Researcher: A phenylalanine on one of the target's helices lies right against this nanobody's CDR3 loop. The target is KefF, the ancillary protein of the glutathione-regulated potassium-efflux system in Enterobacteriaceae.

Its sequence is: MILIIYAHPYPQHSHANKRMIEQAEQLEGVEIRSLYHLYPDFNIDIAAEQQALSRADLVVWQHPMQWYSVPPLLKLWLDKVLAHGWAYGHNARALHGKSLLWAVTTGGGVHHFDIGSHPGFEVLAQPLQATALYCGMNWLPPFVTHCTFICDDETLQAQARHYRQRLLDWQEAPRG

The starting nanobody is: EVQLVESGGGLVQAGGSLRLSCVASGINIGLYQMAWYRQPPGNERDWVATIEGSYAIYADSVKGRFTVSRDNAKNTLYLQMNSLEPEDTATYYCWDNFRSIWGQGTLVTVSS

This is the structural model for those sequences.
């Protein structure tokens, strides 16, 4: 079971993320939770989110990059749903052994993150990677889609089909 | 430290073929999205192709003519360029999509 935690503040205006979701919906065994649709008032149902997480083997955090970080509702989801005594802390193993995929889009071109010294774009993953590892999850190589405001529709569609293939490859990987 | 080193560029006649290589160090390329970009003289870098695992996507201008591949044992990314046109003249760059690392580039010149 793949669970996509999808956090786009304006999902009807998405160029890349909407195409990615439409492609992921074609797969069996994918559950999509659009946080801004479910919780427009930011009142997260923690029990419902934890139940969805319990069913998942792969958790995907899918969002546009906002100010080098996550949209506010995804941050709130992390703060509320990854609770002490459930996701971490003494004897908390609810997420242990699950895989985590960061699926992030950026509006600018690849040059936006070409900052002549290391670390580059990967430094932006560190808080999320630390969160996943602290909860006992396996951090996968992220799926990154740049240039969502400047790439043409054909390129964005190809990148979205690539996203579906990434999820399908994970489902079809040898079990063991 | 991650380093990407391109090679295989040169002068080729229109209709010809060329294979570019990108040798990576400090990273396992089989785990990440890797890409080729090209910068025509006096222009900005344009996306050419992206590969992850065995799955590849291509810009429309090169689809059917270019093939991206990799050899994980050699930690090397390849770009096979066939049916080359003068418009393919550019410096070709290897790109690590997650780490935002460029290689130094290799020049391809396609003569009429």
């Amino acid at each position: 079971m793949i669970l996509i935690i999808y956090a786009h503040p304006y999902p009807q205006h998405s160029h890349a993320n909407k195409r990615m979701i439409e492609q992921a919906e074609q797969l069996e065994g994918v559950e999509i939770r659009s946080l801004y649709h479910l919780y427009p008032d930011f009142n997260i149902d923690i029990a419902a989110e934890q139940q969805a997480l319990s069913r998942a083997d792969l958790v995907v955090w899918q969002h546009p990059m906002q100010w080098y970080s996550v949209p506010p509702l995804l941050k709130l989801w992390l703060d509320k749903v990854l609770a002490h005594g459930w996701a971490y802390g003494h004897n908390a193993r609810a997420l242990h052994g699950k895989s985590l995929l960061w699926a992030v889009t950026t509006g600018g071109g690849v040059h936006h993150f070409d900052i002549g010294s290391h670390p580059g774009f990967e430094v932006l993953a560190q808080p999320l990677q630390a969160t996943a590892l602290y909860c006992g999850m396996n951090w996968l190589p992220p799926f990154v889609t740049h240039c969502t405001f400047i790439c043409d529709d054909e390129t964005l569609q190809a990148q979205a089909r690539h996203y579906r293939q990434r999820l399908l490859d994970w489902q079809e990987a040898p079990r063991g | 430290e991650v380093q990407l080193v391109e090679s295989g560029g040169g002068l080729v006649q229109a209709g010809g073929s060329l294979r570019l290589s990108c040798v990576a160090s400090g990273i396992n390329i089989g785990l990440y999205q890797m890409a080729w970009y090209r910068q025509p003289p006096g222009n900005e870098r344009d996306w050419v192709a992206t590969i992850e695992g065995s799955y590849a996507i291509y810009a429309d201008s090169v689809k059917g003519r270019f093939t991206v591949s990799r050899d994980n044992a050699k930690n090397t990314l390849y770009l096979q360029m066939n049916s080359l046109e003068p418009e393919d003249t550019a410096t070709y760059y290897c790109w690590d999509n997650f780490r935002s690392i460029w290689g130094q580039g290799t020049l391809v010149t396609v003569s009429s």

Modeller: That phenylalanine is the target's F121. All structures here are computed rather than measured, as is every verdict on whether a substitution strengthens, weakens or maintains binding. Numbering runs sequentially along each chain, with no antibody scheme. Each mutant is built from and compared with the best design so far, the template.

Researcher: What does F98H do in the binder's CDR3?

Modeller: F98 rests against the target's W102, F121, E122, A125 and P142, and shares a backbone hydrogen bond with E122. Histidine is expected to hurt badly, and the mutant has no reliable bound position. This largely nonpolar patch probably suits phenylalanine better than a smaller, polar ring.

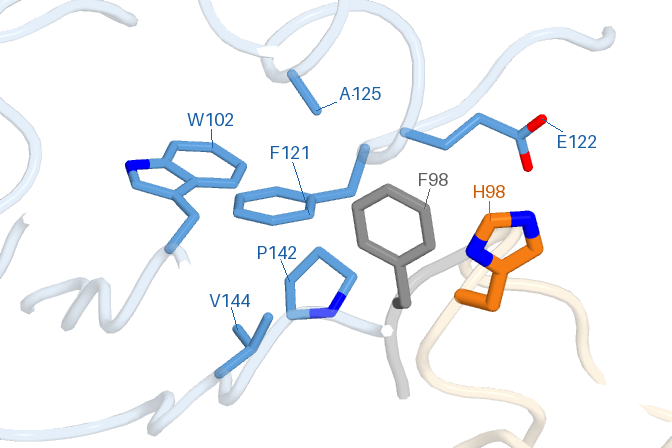
F98H laid onto the template's pose, with the old side chain gray, the new one orange and target residues, including W102, F121 and P142, blue. In every panel, a dashed line is a polar contact in that particular model; some don't hold up in repeat predictions, and the text doesn't count them.

Researcher: And F98R, at the same patch?

Modeller: It is computed to be strongly unfavorable, again without a dependable pose. Arginine could in principle pair with the target's E122, but placing a charge among nonpolar neighbors likely costs too much.

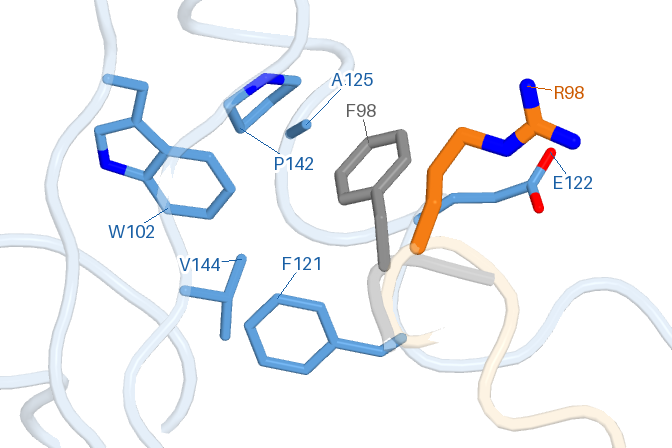
F98R overlaid on the template's pose, with target residues F121, E122, A125 and P142.

Researcher: What about R99S next door?

Modeller: The binder's R99 leans on the target's E122. Serine is expected to hurt. It makes a backbone hydrogen bond to the target's F121, but the E122 contact goes. Among other rearrangements, the binder's S100 and Q33 lose their bonds to the target's backbone. A long, positive side chain may better complement the acidic E122.

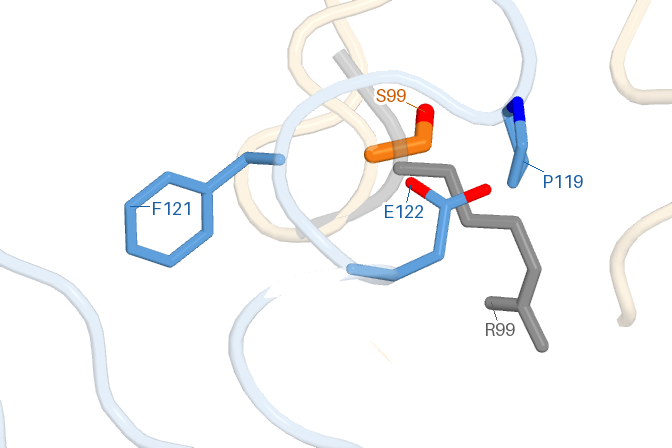
R99S beside target residues P119, F121 and E122.

Researcher: How does Q33V fare in CDR1?

Modeller: Q33 touches the target's V144, on a strand, and hydrogen-bonds to its backbone. Valine is computed to be highly unfavorable, leaving the nanobody's placement uncertain. Its short, nonpolar side chain cannot make that bond, which may explain the loss.

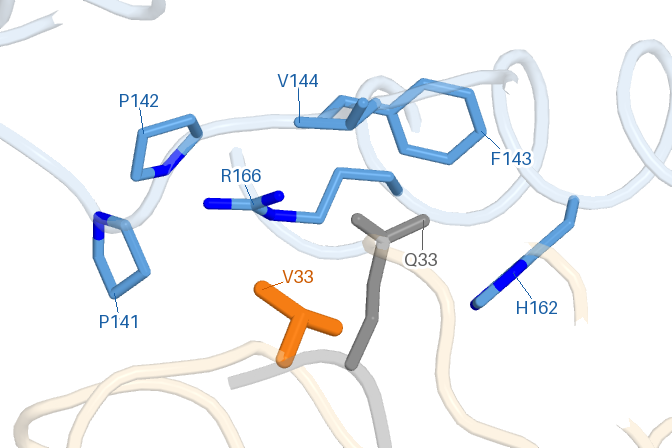
Q33V with target residues including F143, V144 and H162.

Researcher: And Q33N, which keeps the amide facing that strand?

Modeller: This too is expected to hurt greatly, and no clear binding mode emerges. Asparagine is one carbon shorter than glutamine, so the position seems to need reach as well as polarity.

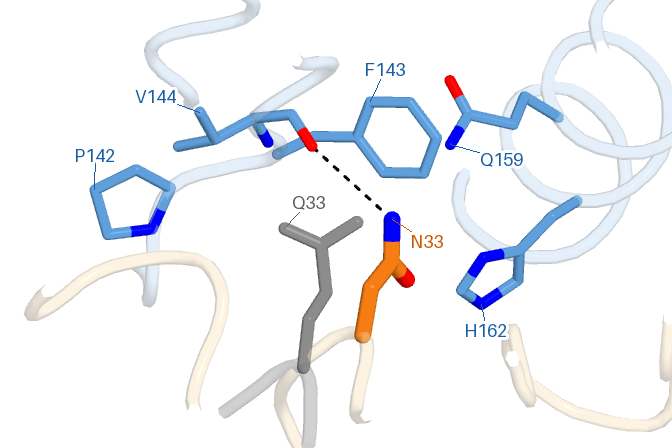
Q33N with target residues including V144, Q159 and H162.

Researcher: What happens with E52S, Y55H and R99E together?

Modeller: In CDR2, E52 hydrogen-bonds to the target's H162 and forms a salt bridge with R166, while Y55 lies against the target's R161 and H162. R99 meets the target's E122. The combination is computed to be very unfavorable, with no trustworthy pose. Losing the salt bridge and putting an acid beside E122 are plausible causes, but their effects cannot be separated.

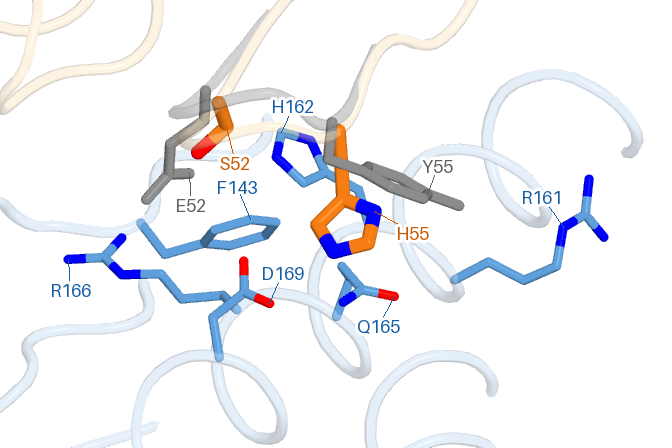
E52S and Y55H on the template's pose, near target residues R161, H162 and R166.

Researcher: Back in CDR3, what about F98N?

Modeller: This removes the ring lying on the target's F121, A125 and P142. A large unfavorable effect is computed, and the complex is left ill-defined. As with histidine and arginine, a polar group is probably a poor match for that patch.

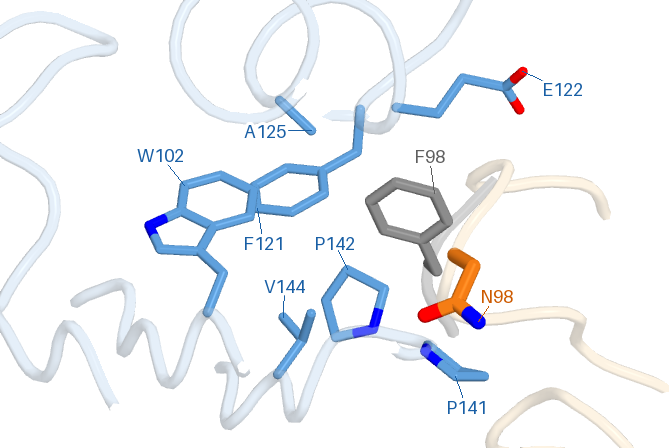
F98N placed on the template's pose, among target residues W102, F121, A125 and P142.

Researcher: What does L31I do in CDR1?

Modeller: L31 only grazes the target's P141. The substitution is computed to be neutral and is not kept. Isoleucine sits more fully against P141, but this peripheral contact apparently adds little.

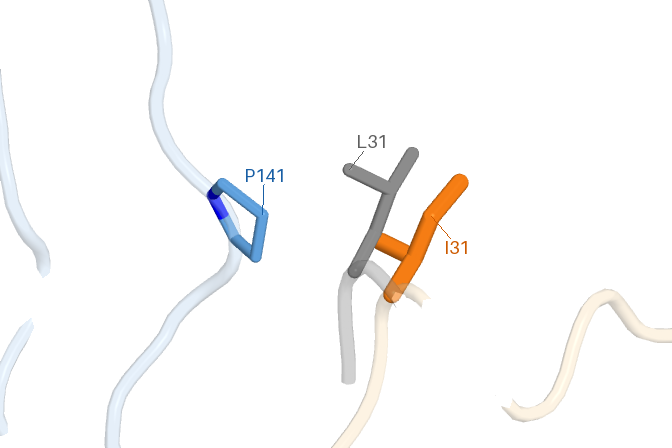
L31I next to target residue P141.

Researcher: How about Y32F, Y55V and F98I together?

Modeller: The binder's Y32 touches the target's P141, its Y55 the target's R161 and H162, and its F98 the patch around F121. This mutant is expected to hurt severely and cannot be placed with confidence. Position 98 may need a flat ring beyond mere hydrophobicity, though either companion substitution could be responsible.

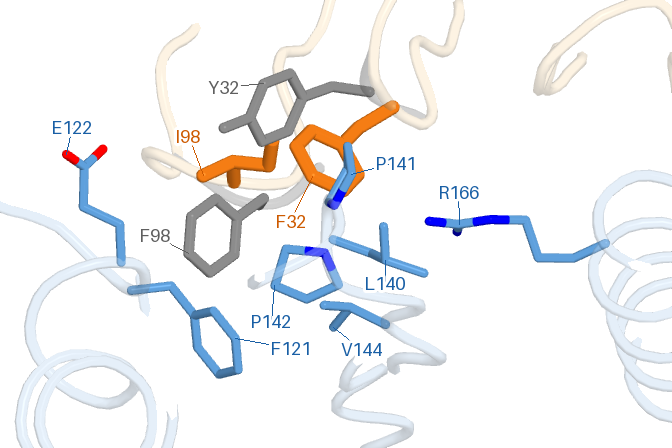
F98I and Y32F overlaid on the template's pose, with target residues F121, P141 and P142.

Researcher: And T50L, I57S and S100V together?

Modeller: In CDR2, T50 has no consistent partner and I57 rests on the target's A158. In CDR3, S100 hydrogen-bonds to the backbone of the target's F121. The set is expected to help greatly, and it becomes the template.

The nanobody shifts its pose. L50 now meets the target's Q159 and H162, S57 hydrogen-bonds to that histidine, and V100 nestles against the target's F113, F121 and H146. The binder's Q33 trades its bond to the target's V144 for one to Q159, and framework W47 gains contact with the target's E154 and A158. Some contacts go, including the binder's E52 hydrogen bond to H162. Better nonpolar packing may drive the gain, but no single substitution can take the credit.

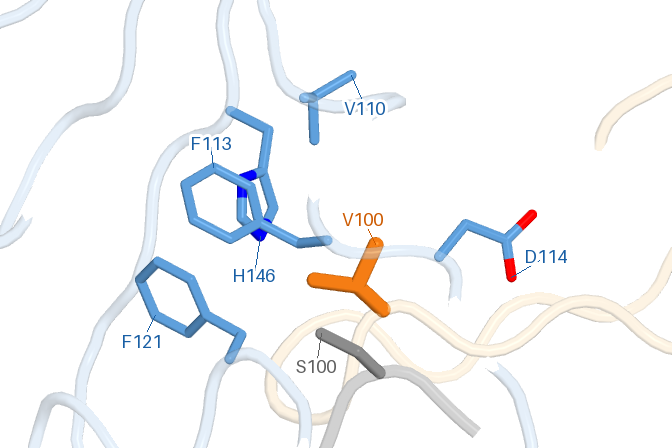
S100V among target residues V110, F113, F121 and H146.

Researcher: What does Y55H do alone on this template?

Modeller: Y55 now lies along the target's helix at R161, H162 and Q165. Predicted binding is about unchanged, so tyrosine stays. Histidine keeps the Q165 contact and hydrogen-bonds to the target's D169, but leaves R161 and H162. The new bond may simply offset the lost packing.

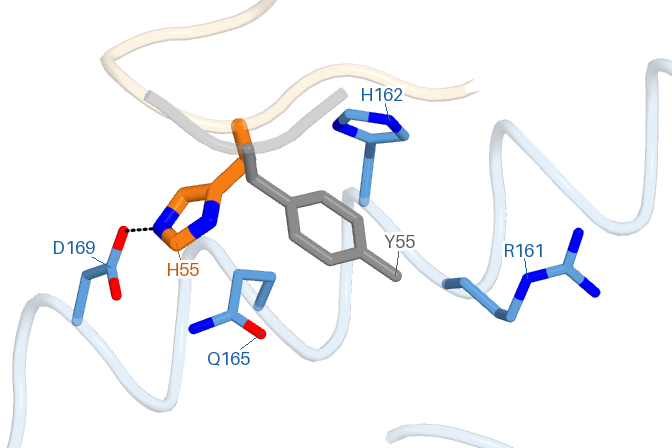
Y55H alongside target residues R161, H162, Q165 and D169.

Researcher: And Y32W in CDR1?

Modeller: Y32 sits on the target's P141. Tryptophan is expected neither to help nor to hurt, and the template stands. The larger ring also reaches the target's P142, while the binder's L31 loses touch with P141, perhaps an even trade.

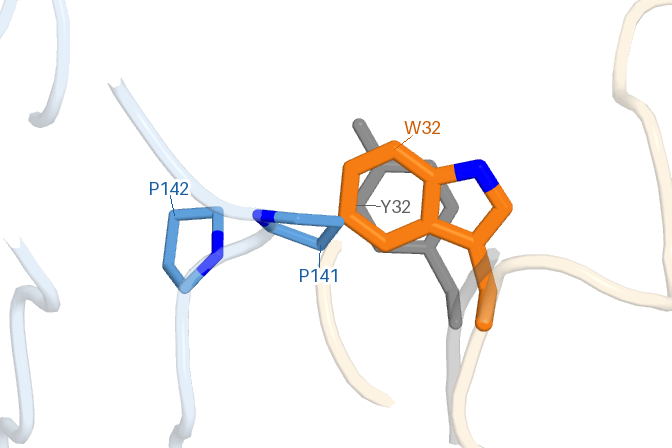
Y32W beside target residues P141 and P142.

Researcher: What about A59R in CDR2?

Modeller: A59 just brushes the target's E154. Arginine is computed to be favorable and joins the template. It forms salt bridges with the target's D152 and E154 and a hydrogen bond to T155. Its length and positive charge likely suit this acidic spot at the start of the helix.

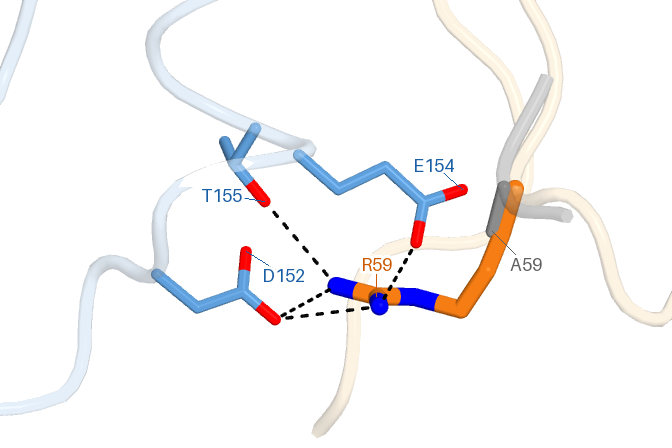
A59R with target residues D152, E154 and T155.

Researcher: How do Y32H, F98L and V100I fare together?

Modeller: Y32 contacts the target's P141; F98 the target's F121, E122, A125 and P142; and V100 the target's V110, F113 and F121. The mutant is computed to be strongly unfavorable, with no convincing docked arrangement. That fits a need for phenylalanine at 98, although crowding at 100 or the new ring at 32 could contribute.

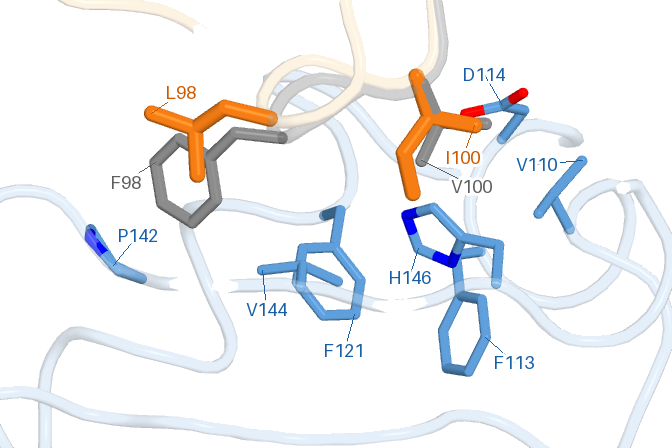
V100I and F98L near target residues V110, F113, F121 and P142.

Researcher: What does Y55L do?

Modeller: Y55 still touches the target's R161, H162 and Q165. Leucine is expected to help, and it is carried forward. It keeps H162 and Q165, while the binder's W47 gains a hydrogen bond to the target's T155 and the binder's L50 loses its target contacts. A compact nonpolar side chain may settle better against the helix, but the contacts do not clearly explain the gain.

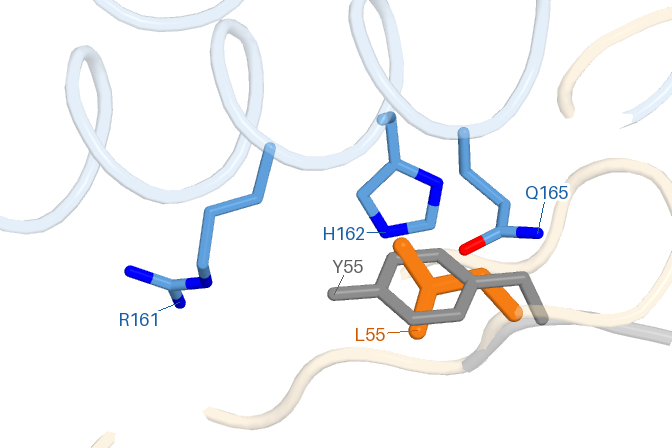
Y55L alongside target residues R161, H162 and Q165.

Researcher: And N97D in CDR3?

Modeller: N97 hydrogen-bonds to the backbone of the target's V144, and its own backbone bonds to the target's H146. Aspartate is expected to hurt badly, and no reliable pose remains. It has nearly the same shape but no side-chain hydrogen bond donor, so it probably leaves an unpaired charge against the strand.

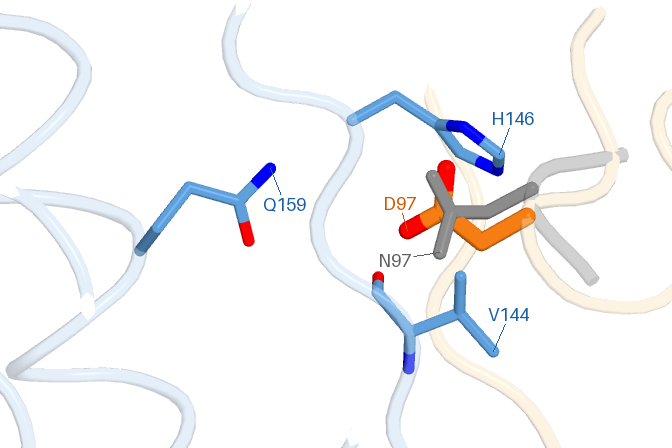
N97D with target residues V144, H146 and Q159.

Researcher: Which design comes out best overall?

Modeller: The one carrying T50L, Y55L, I57S, A59R and S100V. It is computed to be far more favorable than the start, with a confidently predicted interface.

Its sequence is: EVQLVESGGGLVQAGGSLRLSCVASGINIGLYQMAWYRQPPGNERDWVALIEGSLASYRDSVKGRFTVSRDNAKNTLYLQMNSLEPEDTATYYCWDNFRVIWGQGTLVTVSS

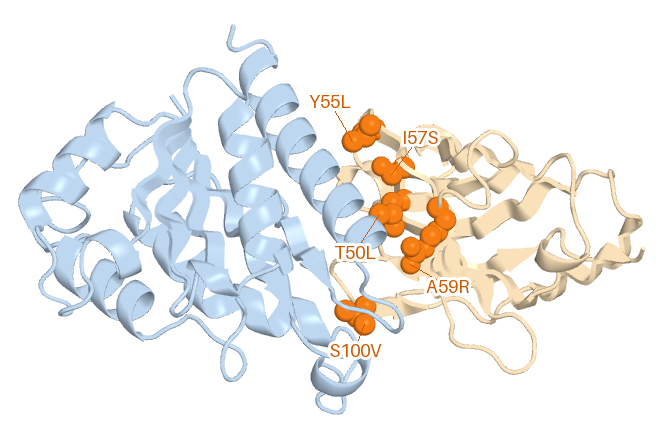
The whole final complex, with the target pale blue, the binder pale orange and side chains that differ from the start as orange spheres.

Researcher: So what does this target want from a binder?

Modeller: The predictions favor a CDR3 anchored by phenylalanine at 98, on the target's F121, A125 and P142, and by asparagine at 97, bonded to the target's V144 backbone. They prefer arginine over serine at 99, beside the target's E122, and glutamine's long amide at 33.

Along the target's helix, they favor a positive side chain at binder position 59, facing D152 and E154, and leucine at 55, against H162 and Q165. The binder's L50, S57 and V100 are supported only as a set. Its E52 keeps a salt bridge to the target's R166 but is never changed alone, while positions 31 and 32 tolerate similar residues without gain.

The predictions argue against shortening the side chain at 33, turning the amide at 97 into an acid, or putting a polar or charged residue at 98. Even isoleucine and leucine at 98 are doubtful, since they appear only in strongly unfavorable combinations.